Mutating an antibody Fv against a DUF2922 protein

Our target was a DUF2922 domain-containing protein, possibly just one domain of it. The site lay across its beta strands, a neighbouring helix and the adjoining loops. Please take every effect on binding as a prediction from computed structures, since nothing was measured.

The target sequence: MPTTKTLRLTFVTSDNKKASINVPEAAGDLEEVQVRDAMDKIANANVFERKGVDLYTKAQSAQYIERTTTSVFNDSKSM

The starting Fv: VH: EVQLVESGGGLVQPGGSLRLSCAASEFSIDDGLMSWVRQAPGKGLEWVSVIFGSKLINYADSVKGRFTISRDNSKNTLYLQMNSLRAEDTGVYYCARFNILGADYWGQGTLVTVSS VL: DIQMTQSPSSLSASVGDRVTITCQASQDIYTQLNWYQQKPGKAPKLLIFDASRLQTGVPSRFSASGSGTDFTFTISSLQPEDIATYYCHQNYEFPWTFGQGTRLEIK

Predicted structure:
Amino acid sequence: MPTTKTLRLTFVTSDNKKASINVPEAAGDLEEVQVRDAMDKIANANVFERKGVDLYTKAQSAQYIERTTTSVFNDSKSM
Amino acid sequence: EVQLVESGGGLVQPGGSLRLSCAASEFSIDDGLMSWVRQAPGKGLEWVSVIFGSKLINYADSVKGRFTISRDNSKNTLYLQMNSLRAEDTGVYYCARFNILGADYWGQGTLVTVSS
Amino acid sequence: DIQMTQSPSSLSASVGDRVTITCQASQDIYTQLNWYQQKPGKAPKLLIFDASRLQTGVPSRFSASGSGTDFTFTISSLQPEDIATYYCHQNYEFPWTFGQGTRLEIK
């Protein structure tokens, strides 16, 4: 509860913008190969849209993000 | 032309089970982020579940533990196994392919009615 | 979870009117906000992605803008075929969430 772990998958678009998918509470033991494969399959979906496709994406990075919140005080329970 | 065709909806009693199928054509079910999105009668859209990559799966809290998303690459078909159904699960269930930029393909939907 | 709040919930306008719908996210979603149109009995249709980019084949009277938490969708000159419910959707973080919808009717 005080610590959360999120897998952040970051893509770059063909017009050099970043887009991400944030997966809270993702399994912490995914290997690089598994993550790269998943991201490539997401990116491949964009490429298959031939007519009318203006943008495609490529995998850029993946990271686990851990956040720990330590309470200094909390008066909401004293009501 | 890309098509997603859902099937398996119907009338079921509370506590019962149904399995929805979504057959895809002209793209691999293994590409993109395959999702189920539902809509209760007269209500808004609610995302239900997603599967992508080899084992990346996520569920809405309202269905976690009761619903299971899966796919069969040899049949190019997405599934949603729904157990312990409740009246609140009533609605039209859409199969959708999402890419990082939104959902570009939707099926026509299949109606699930959970009623005594 | 990221809450998406749309305003108004419904509105009625005349053909030719400018229509504006807003969407507010409960936290920063950068530009990862999409707009869908749903006509009665039909599946949703993607109109706008990445906050402001118009999907191919969508008429130019549709536009949108915004970043961060505040987003706006506009129809510049309402047409009869635009009768629908419109939804915003964030695809930044699971669970992906939609706004509650805006039902648009023609007077």
């Amino acid at each position: 509860m005080p610590t959360t772990k999120t897998l952040r998958l970051t893509f770059v678009t063909s017009d050099n913008k970043k887009a991400s998918i944030n997966v809270p509470e993702a399994a912490g033991d995914l290997e690089e190969v598994q993550v790269r494969d998943a991201m490539d399959k997401i990116a491949n979906a964009n490429v298959f849209e031939r007519k009318g496709v203006d943008l495609y994406t490529k995998a850029q990075s993946a990271q686990y993000i851990e956040r720990t919140t330590t309470s200094v005080f909390n008066d909401s329970k004293s009501m | 032309e890309v098509q997603l065709v859902e099937s398996g909806g119907g009338l079921v009693q509370p506590g019962g089970s149904l399995r929805l199928s979504c057959a895809a054509s002209e793209f691999s079910i293994d590409d993109g982020l395959m999702s189920w999105v539902r809509q209760a009668p007269g209500k808004g859209l609610e995302w239900v579940s997603v599967i992508f990559g080899s084992k990346l799966i996520n569920y809405a809290d309202s269905v976690k533990g009761r619903f299971t998303i899966s796919r069969d690459n040899s049949k190019n078909t997405l599934y949603l196994q729904m157990n312990s159904l409740r009246a609140e699960d009533t609605g039209v269930y859409y199969c959708a392919r999402f890419n990082i930029l939104g959902a570009d393909y939707w099926g026509q939907g299949t109606l699930v009615t959970v009623s005594s | 979870d990221i809450q998406m709040t749309q305003s108004p919930s419904s509105l009625s306008a005349s053909v030719g009117d400018r229509v504006t719908i807003t969407c507010q996210a409960s936290q920063d979603i950068y530009t990862q906000l999409n707009w869908y149109q749903q006509k009665p009995g039909k599946a949703p249709k993607l109109l706008i992605f990445d906050a402001s980019r118009l999907q191919t084949g969508v008429p130019s009277r549709f536009s949108a803008s915004g970043s961060g938490t505040d987003f706006t969708f506009t129809i510049s000159s309402l047409q009869p075929e635009d009768i629908a419910t419109y939804y915003c959707h964030q695809n930044y973080e699971f669970p992906w969430t939609f706004g509650q919808g805006t039902r648009l009717e023609i007077k």

Numbering runs sequentially along each chain. I'll label antibody residues VH or VL, so any unlabelled residue is the target's.

In the starting model, CDR-L1 and CDR-L3 lay along the target strand from A19 to P24. CDR-H1 met the helix at K41 and I42, CDR-H2 reached L9 and L30, and CDR-H3 stretched from F11 to the loop after the helix. A script chose the mutations, applying each trial to the running best.

Trial 1. With N to Q at VH position 58 and F to K at VL position 94, the target was predicted to be engaged far worse than by the starting design, which we kept. VH N58, in CDR-H2, had only grazed V23 and P24. VL F94, in CDR-L3, had rested against I21 and V23, with a backbone hydrogen bond to N22. The variant could not be placed reliably. A charge on that hydrophobic patch was a plausible cause, although the mutations came together.

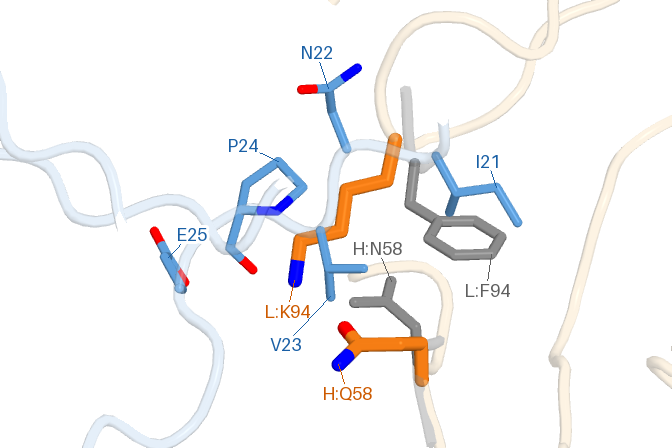
VL F to K at 94 and VH N to Q at 58, overlaid on the earlier pose near target I21 to E25, with old side chains gray, new ones orange and target residues blue. Dashes in these pictures mark polar contacts in a single prediction; the text counts only contacts that most of the models share.

Trial 2. For predicted binding, N to Y at VH position 58 with F to L at VL position 94 was beneficial, and this became the running best. The tyrosine packed against V23 and P24, as aromatic rings often do with proline. The leucine gave up I21 but kept V23 and the backbone bond to N22. Elsewhere, VH D31 settled against N44 and VH F52 left L9. Better coverage of V23 and P24 may explain the gain, though neither mutation can take the credit alone.

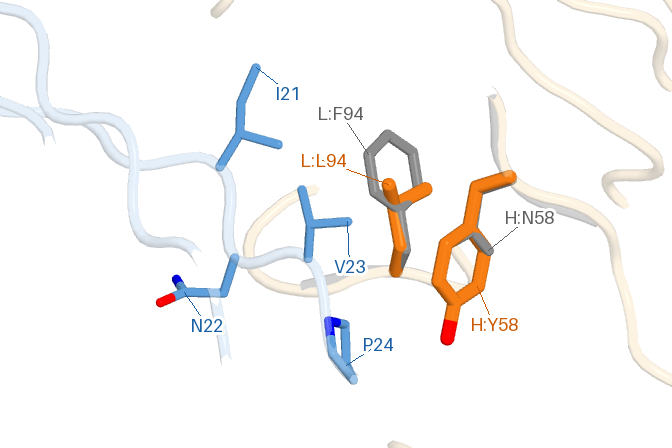
VL F to L at 94 and VH N to Y at 58, beside target I21, N22, V23 and P24.

Trial 3. Changing K to L at VH position 55 roughly matched the running best as a predicted binder, so we did not keep it. This CDR-H2 lysine had hardly reached Q34, whereas leucine nestled among L30, Q34, V35 and A38. But the pose shifted, and VH D30 lost its packing on K41, while VH G32 lost its backbone bond there. Gains at one end of the helix seemed to be paid for at the other.

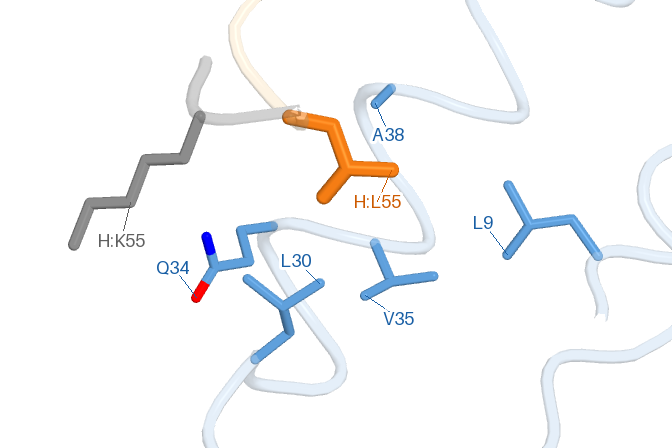
VH K to L at 55, with target L9, L30, Q34, V35 and A38.

Trial 4. With D to N at VH position 31 and I to M at VH position 100, the modelled hold was neither firmer nor looser, and the running best stood. In CDR-H1, the asparagine lost the aspartate's hydrogen bond and packing with N44. In CDR-H3, methionine kept the isoleucine's contacts with F11, I21 and T57, and added A19, S20 and I42. The effects may have cancelled, or both may have been small.

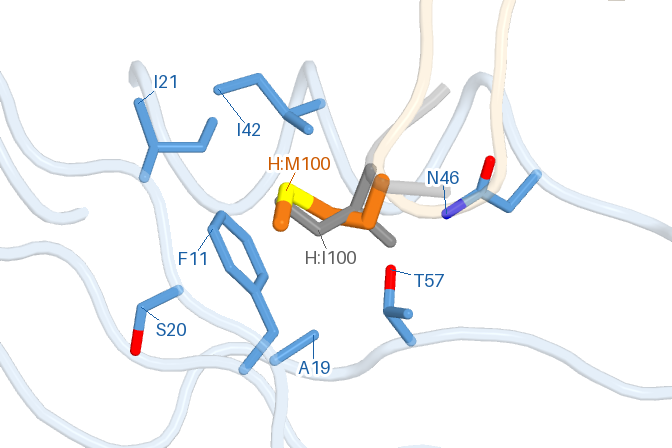
VH I to M at 100, among target F11, A19, S20, I21, I42 and T57.

Trial 5. Recognition was predicted to deteriorate with D to A at VH position 30 and L to M at VL position 94, so both were dropped. Alanine lost the aspartate's salt bridge and packing with K41, and the nearby backbone bond from VH G32 went too. Methionine reproduced the leucine's contacts with N22 and V23. That made the loss at K41 the likelier cause, without clearing the methionine.

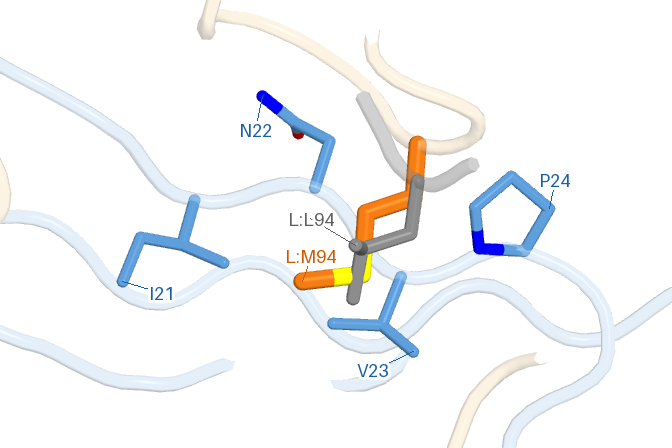
VL L to M at 94, beside target I21 to P24.

Trial 6. With L to Q at VL position 94 alone, predicted engagement was far worse than for the running best, which stayed. Glutamine still touched V23 and kept the backbone bond to N22, so its own contacts did not explain the drop. Next door, VH Y58 came off P24, and VH packing on N44 and A45 was lost. My inference is that a polar amide was costly to bury where leucine had been comfortable.

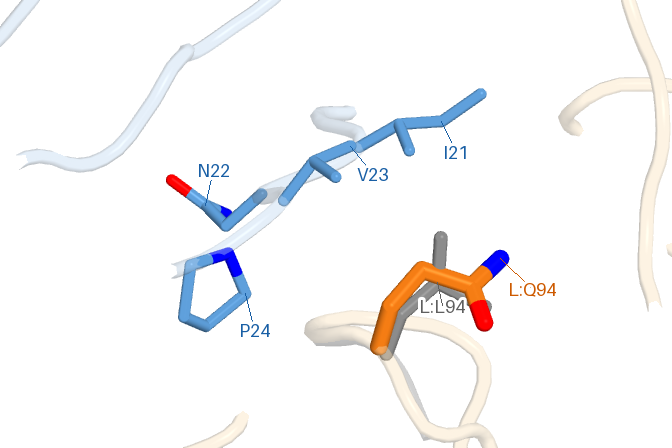
VL L to Q at 94, beside target I21 to P24.

Trial 7. Pairing Y to E at VH position 58 with L to F at VL position 94 was very harmful to predicted binding, and we discarded it. No dependable pose emerged to replace the packing on V23 and P24. Remember that the starting design had docked with phenylalanine at VL 94. Suspicion therefore fell on the glutamate, which replaced a ring with a charge beside nonpolar side chains.

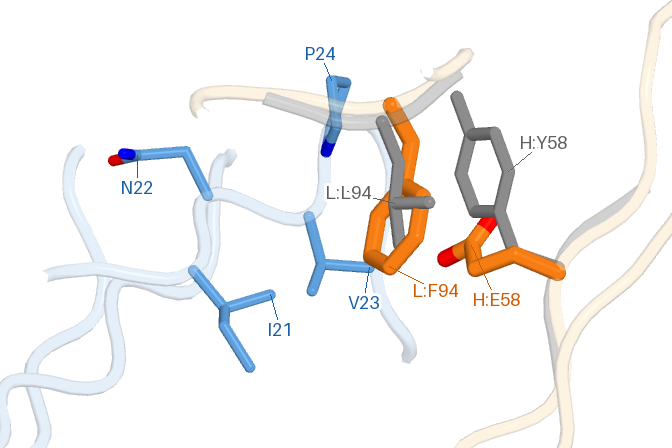
VL L to F at 94 and VH Y to E at 58, overlaid on the earlier pose near target I21 to P24.

Trial 8. Changing Q to D at VL position 32 left the running best as the better predicted binder. In CDR-L1, the glutamine had lain against A19 and S20 and hydrogen-bonded to the S20 backbone. Aspartate only brushed S20, and VL Y92 lost its packing on N22. Being shorter and unable to donate a hydrogen bond, aspartate was probably a poor partner for this strand.

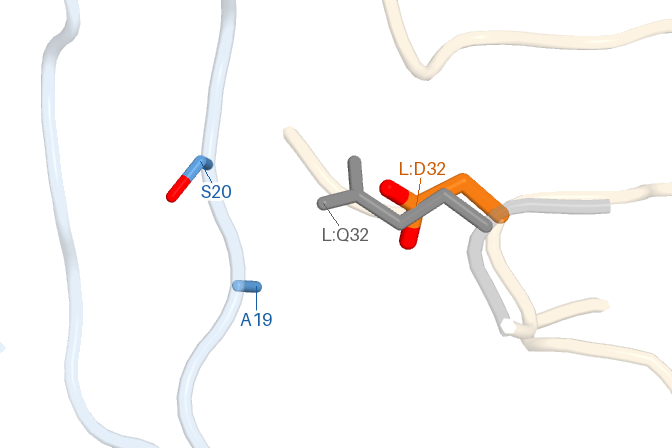
VL Q to D at 32, facing target A19 and S20.

Trial 9. With I to A at VH position 100 and L to A at VL position 94, the computed hold was far looser, and we kept neither. The isoleucine had covered F11, I21 and T57, and the leucine V23. With both cut to methyl groups, no convincing complex was found. Losing that much hydrophobic bulk was the likely reason, though we could not divide the cost between the sites.

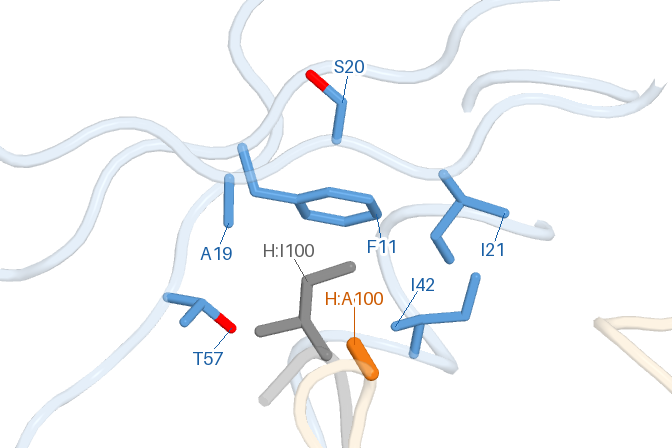
VH I to A at 100, overlaid on the earlier pose near target F11, A19, I21, I42 and T57.

Trial 10. Recognition was expected to continue about unaltered with N to T at VH position 99 and E to N at VL position 93, so the running best remained. In CDR-H3, threonine kept the contacts with A45 and V47 and added N46. In CDR-L3, packing on N22 and P24 gave way to a hydrogen bond with N22. These modest polar swaps appeared to be tolerated together.

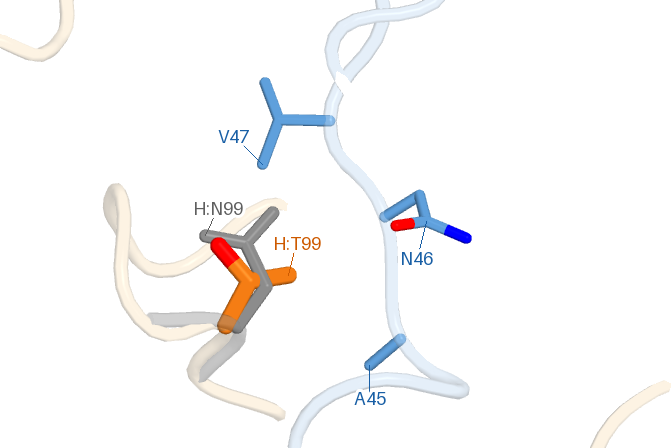
VH N to T at 99, beside target A45, N46 and V47.

Trial 11. With I to V at VH position 29 and L to M at VH position 33, the target was predicted to be engaged about as well as before, and we kept neither. Both sat in CDR-H1. VH 29 had no consistent target contact in either form, and methionine covered I21 and I42 as leucine had. One flexible hydrophobic side chain apparently served as well as the other.

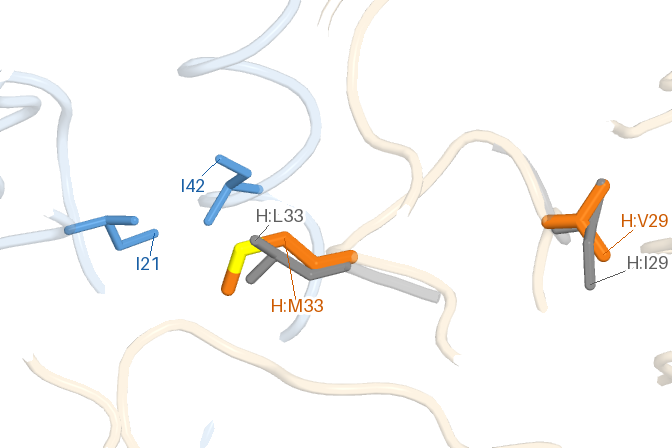
VH L to M at 33 and I to V at 29, with target I21 and I42.

Trial 12. For modelled binding, L to F at VH position 101 was beneficial, and we carried it forward in the new running best. This CDR-H3 leucine had packed only against V47. Phenylalanine kept V47 and reached T13 and A19, so the broader ring seemed to bridge the loop and the strands. VL T56 also gained F48 and VH K55 gained L30, while VH I100 left I21. Here the gain could be assigned to a single mutation.

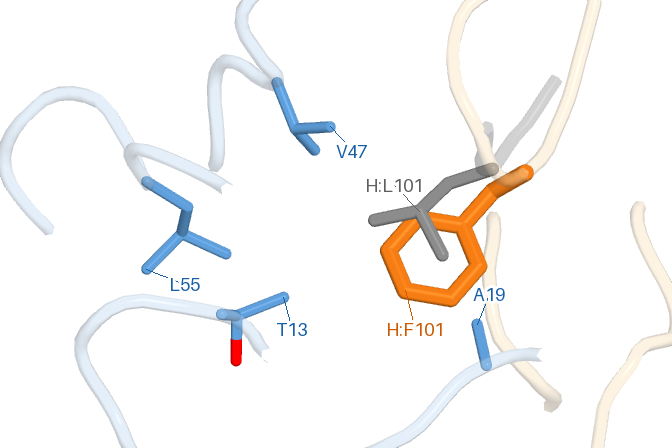
VH L to F at 101, among target T13, A19, V47 and L55.

Trial 13. Changing N to R at VH position 99 gave a weaker predicted binder than the running best, and we dropped it. Asparagine had rested on A45 and V47. Arginine hydrogen-bonded to the A45 backbone and packed on A45, N46 and F48. That sounds richer, but V47 lost its contacts with this position, with VH F101 and with VL F49. The long, charged side chain may have disrupted the hydrophobic packing around V47.

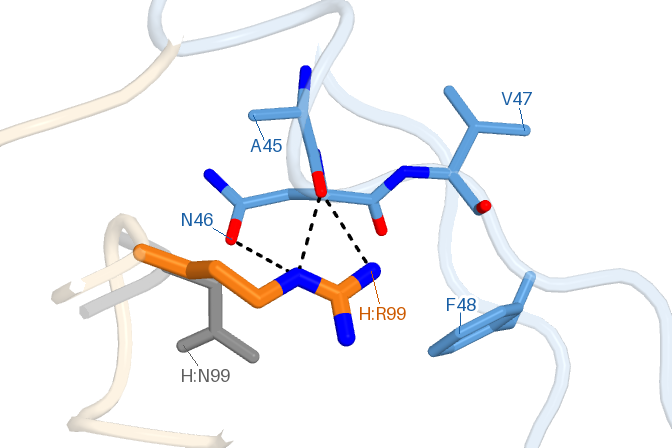
VH N to R at 99, along target A45, N46, V47 and F48.

Trial 14. With D to Y at VH position 31 and L to M at VH position 33, the predicted hold was much the same, and the running best stood. Tyrosine traded the hydrogen bond to N44 for packing on K41 while still touching N44. Methionine again covered I21 and I42. VH I100 regained I21, but VL T56 lost F48, so the changes may have balanced out.

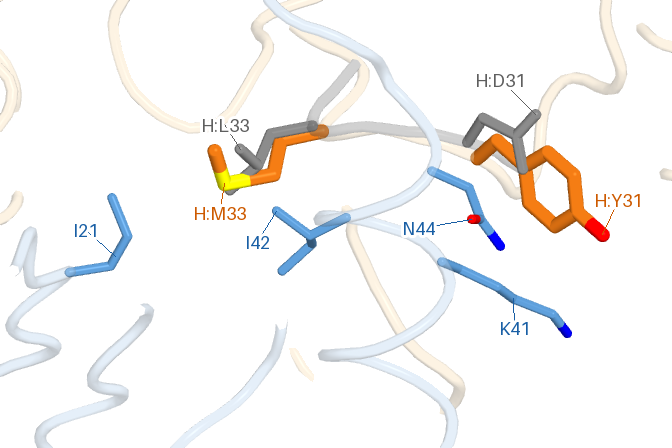
VH D to Y at 31 and L to M at 33, with target I21, K41, I42 and N44.

Trial 15. Computed recognition stayed roughly level with D to Y at VH position 31 and F to Y at VH position 98, and neither was retained. VH Y31 again lay against K41 and N44. In CDR-H3, VH 98 went from skimming A45 to no lasting contact. VH R97 and VH N99 exchanged packing on the loop for a salt bridge to E49 and a hydrogen bond to N46, respectively, with no evident net benefit.

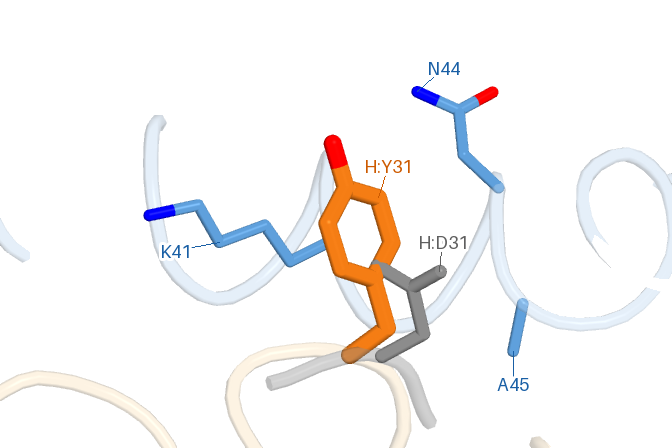
VH D to Y at 31, beside target K41, N44 and A45.

Trial 16. With L to P at VH position 56, predicted engagement was far worse, so the running best remained. The leucine had packed against L30, and the variant had no trustworthy pose. Proline restricts the backbone and lacks an amide hydrogen, so it may have distorted CDR-H2 as well as removing that contact.

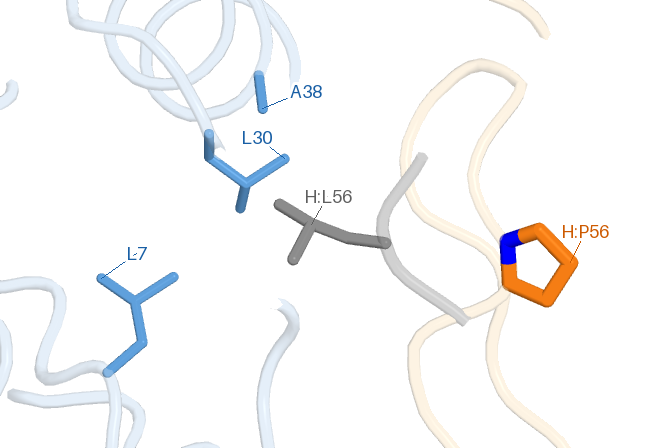
VH L to P at 56, overlaid on the earlier pose near target L7, L30 and A38.

Trial 17. Combining D to Y at VH position 31 with I to P at VH position 57 was harmful to predicted binding, and we kept neither. Tyrosine made its familiar contacts with K41 and N44. VH 57, in CDR-H2, had no steady contact before or after, yet VH K55 left L30, and packing on A45 was lost. Since VH Y31 had been tolerated in other pairings, I suspect the proline acted indirectly through loop shape.

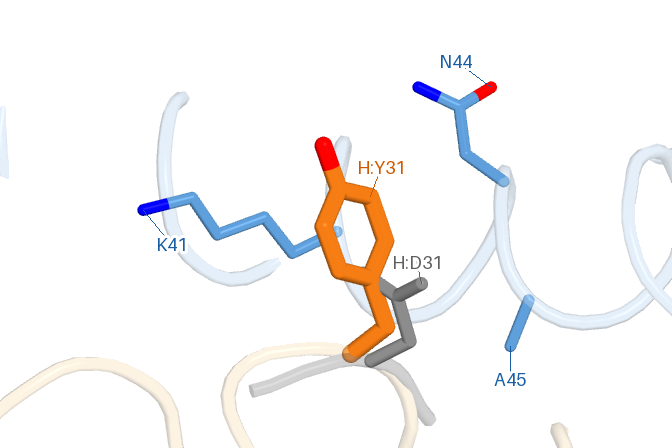
VH D to Y at 31, next to target K41, N44 and A45.

The overall best was therefore the design from trial 12, carrying N to Y at VH position 58, L to F at VH position 101 and F to L at VL position 94. It was predicted to bind better than the start, with moderate confidence in the modelled interface.

The final sequence: VH: EVQLVESGGGLVQPGGSLRLSCAASEFSIDDGLMSWVRQAPGKGLEWVSVIFGSKLIYYADSVKGRFTISRDNSKNTLYLQMNSLRAEDTGVYYCARFNIFGADYWGQGTLVTVSS VL: DIQMTQSPSSLSASVGDRVTITCQASQDIYTQLNWYQQKPGKAPKLLIFDASRLQTGVPSRFSASGSGTDFTFTISSLQPEDIATYYCHQNYELPWTFGQGTRLEIK

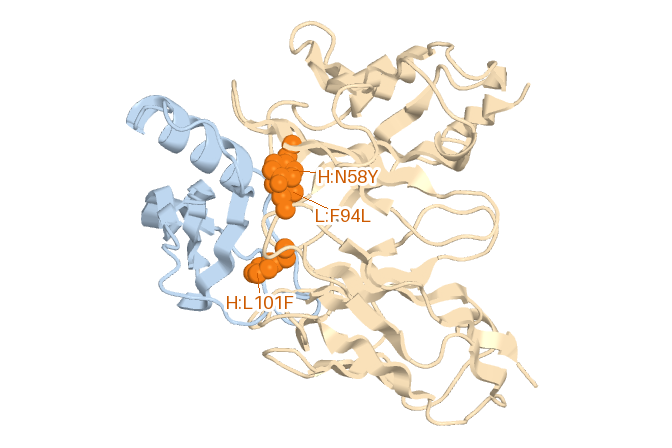
The whole final complex, with the target pale blue, the Fv pale orange and side chains that differ from the start as orange spheres.

So what did this target want? The predictions favored hydrophobic side chains over its nonpolar patches: tyrosine at VH 58 together with leucine at VL 94 over V23 and P24, and phenylalanine at VH 101 across T13, A19 and V47. Isoleucine or methionine appeared to suit VH 100 against F11, and leucine or methionine suited VH 33 against I21 and I42. Around those, the models favored glutamine at VL 32 for the S20 backbone and, less certainly, aspartate at VH 30 for K41, with CDR-L3 bonded to the N22 backbone.

The predictions argued against polar or charged residues at VL 94, aspartate at VL 32, arginine at VH 99 and proline at VH 56. From paired mutations, they also cast doubt on glutamate at VH 58, proline at VH 57, and shrinking VH 100 and VL 94 to alanine. Extra contacts alone were no guarantee of better predicted binding, especially when existing ones were lost in exchange.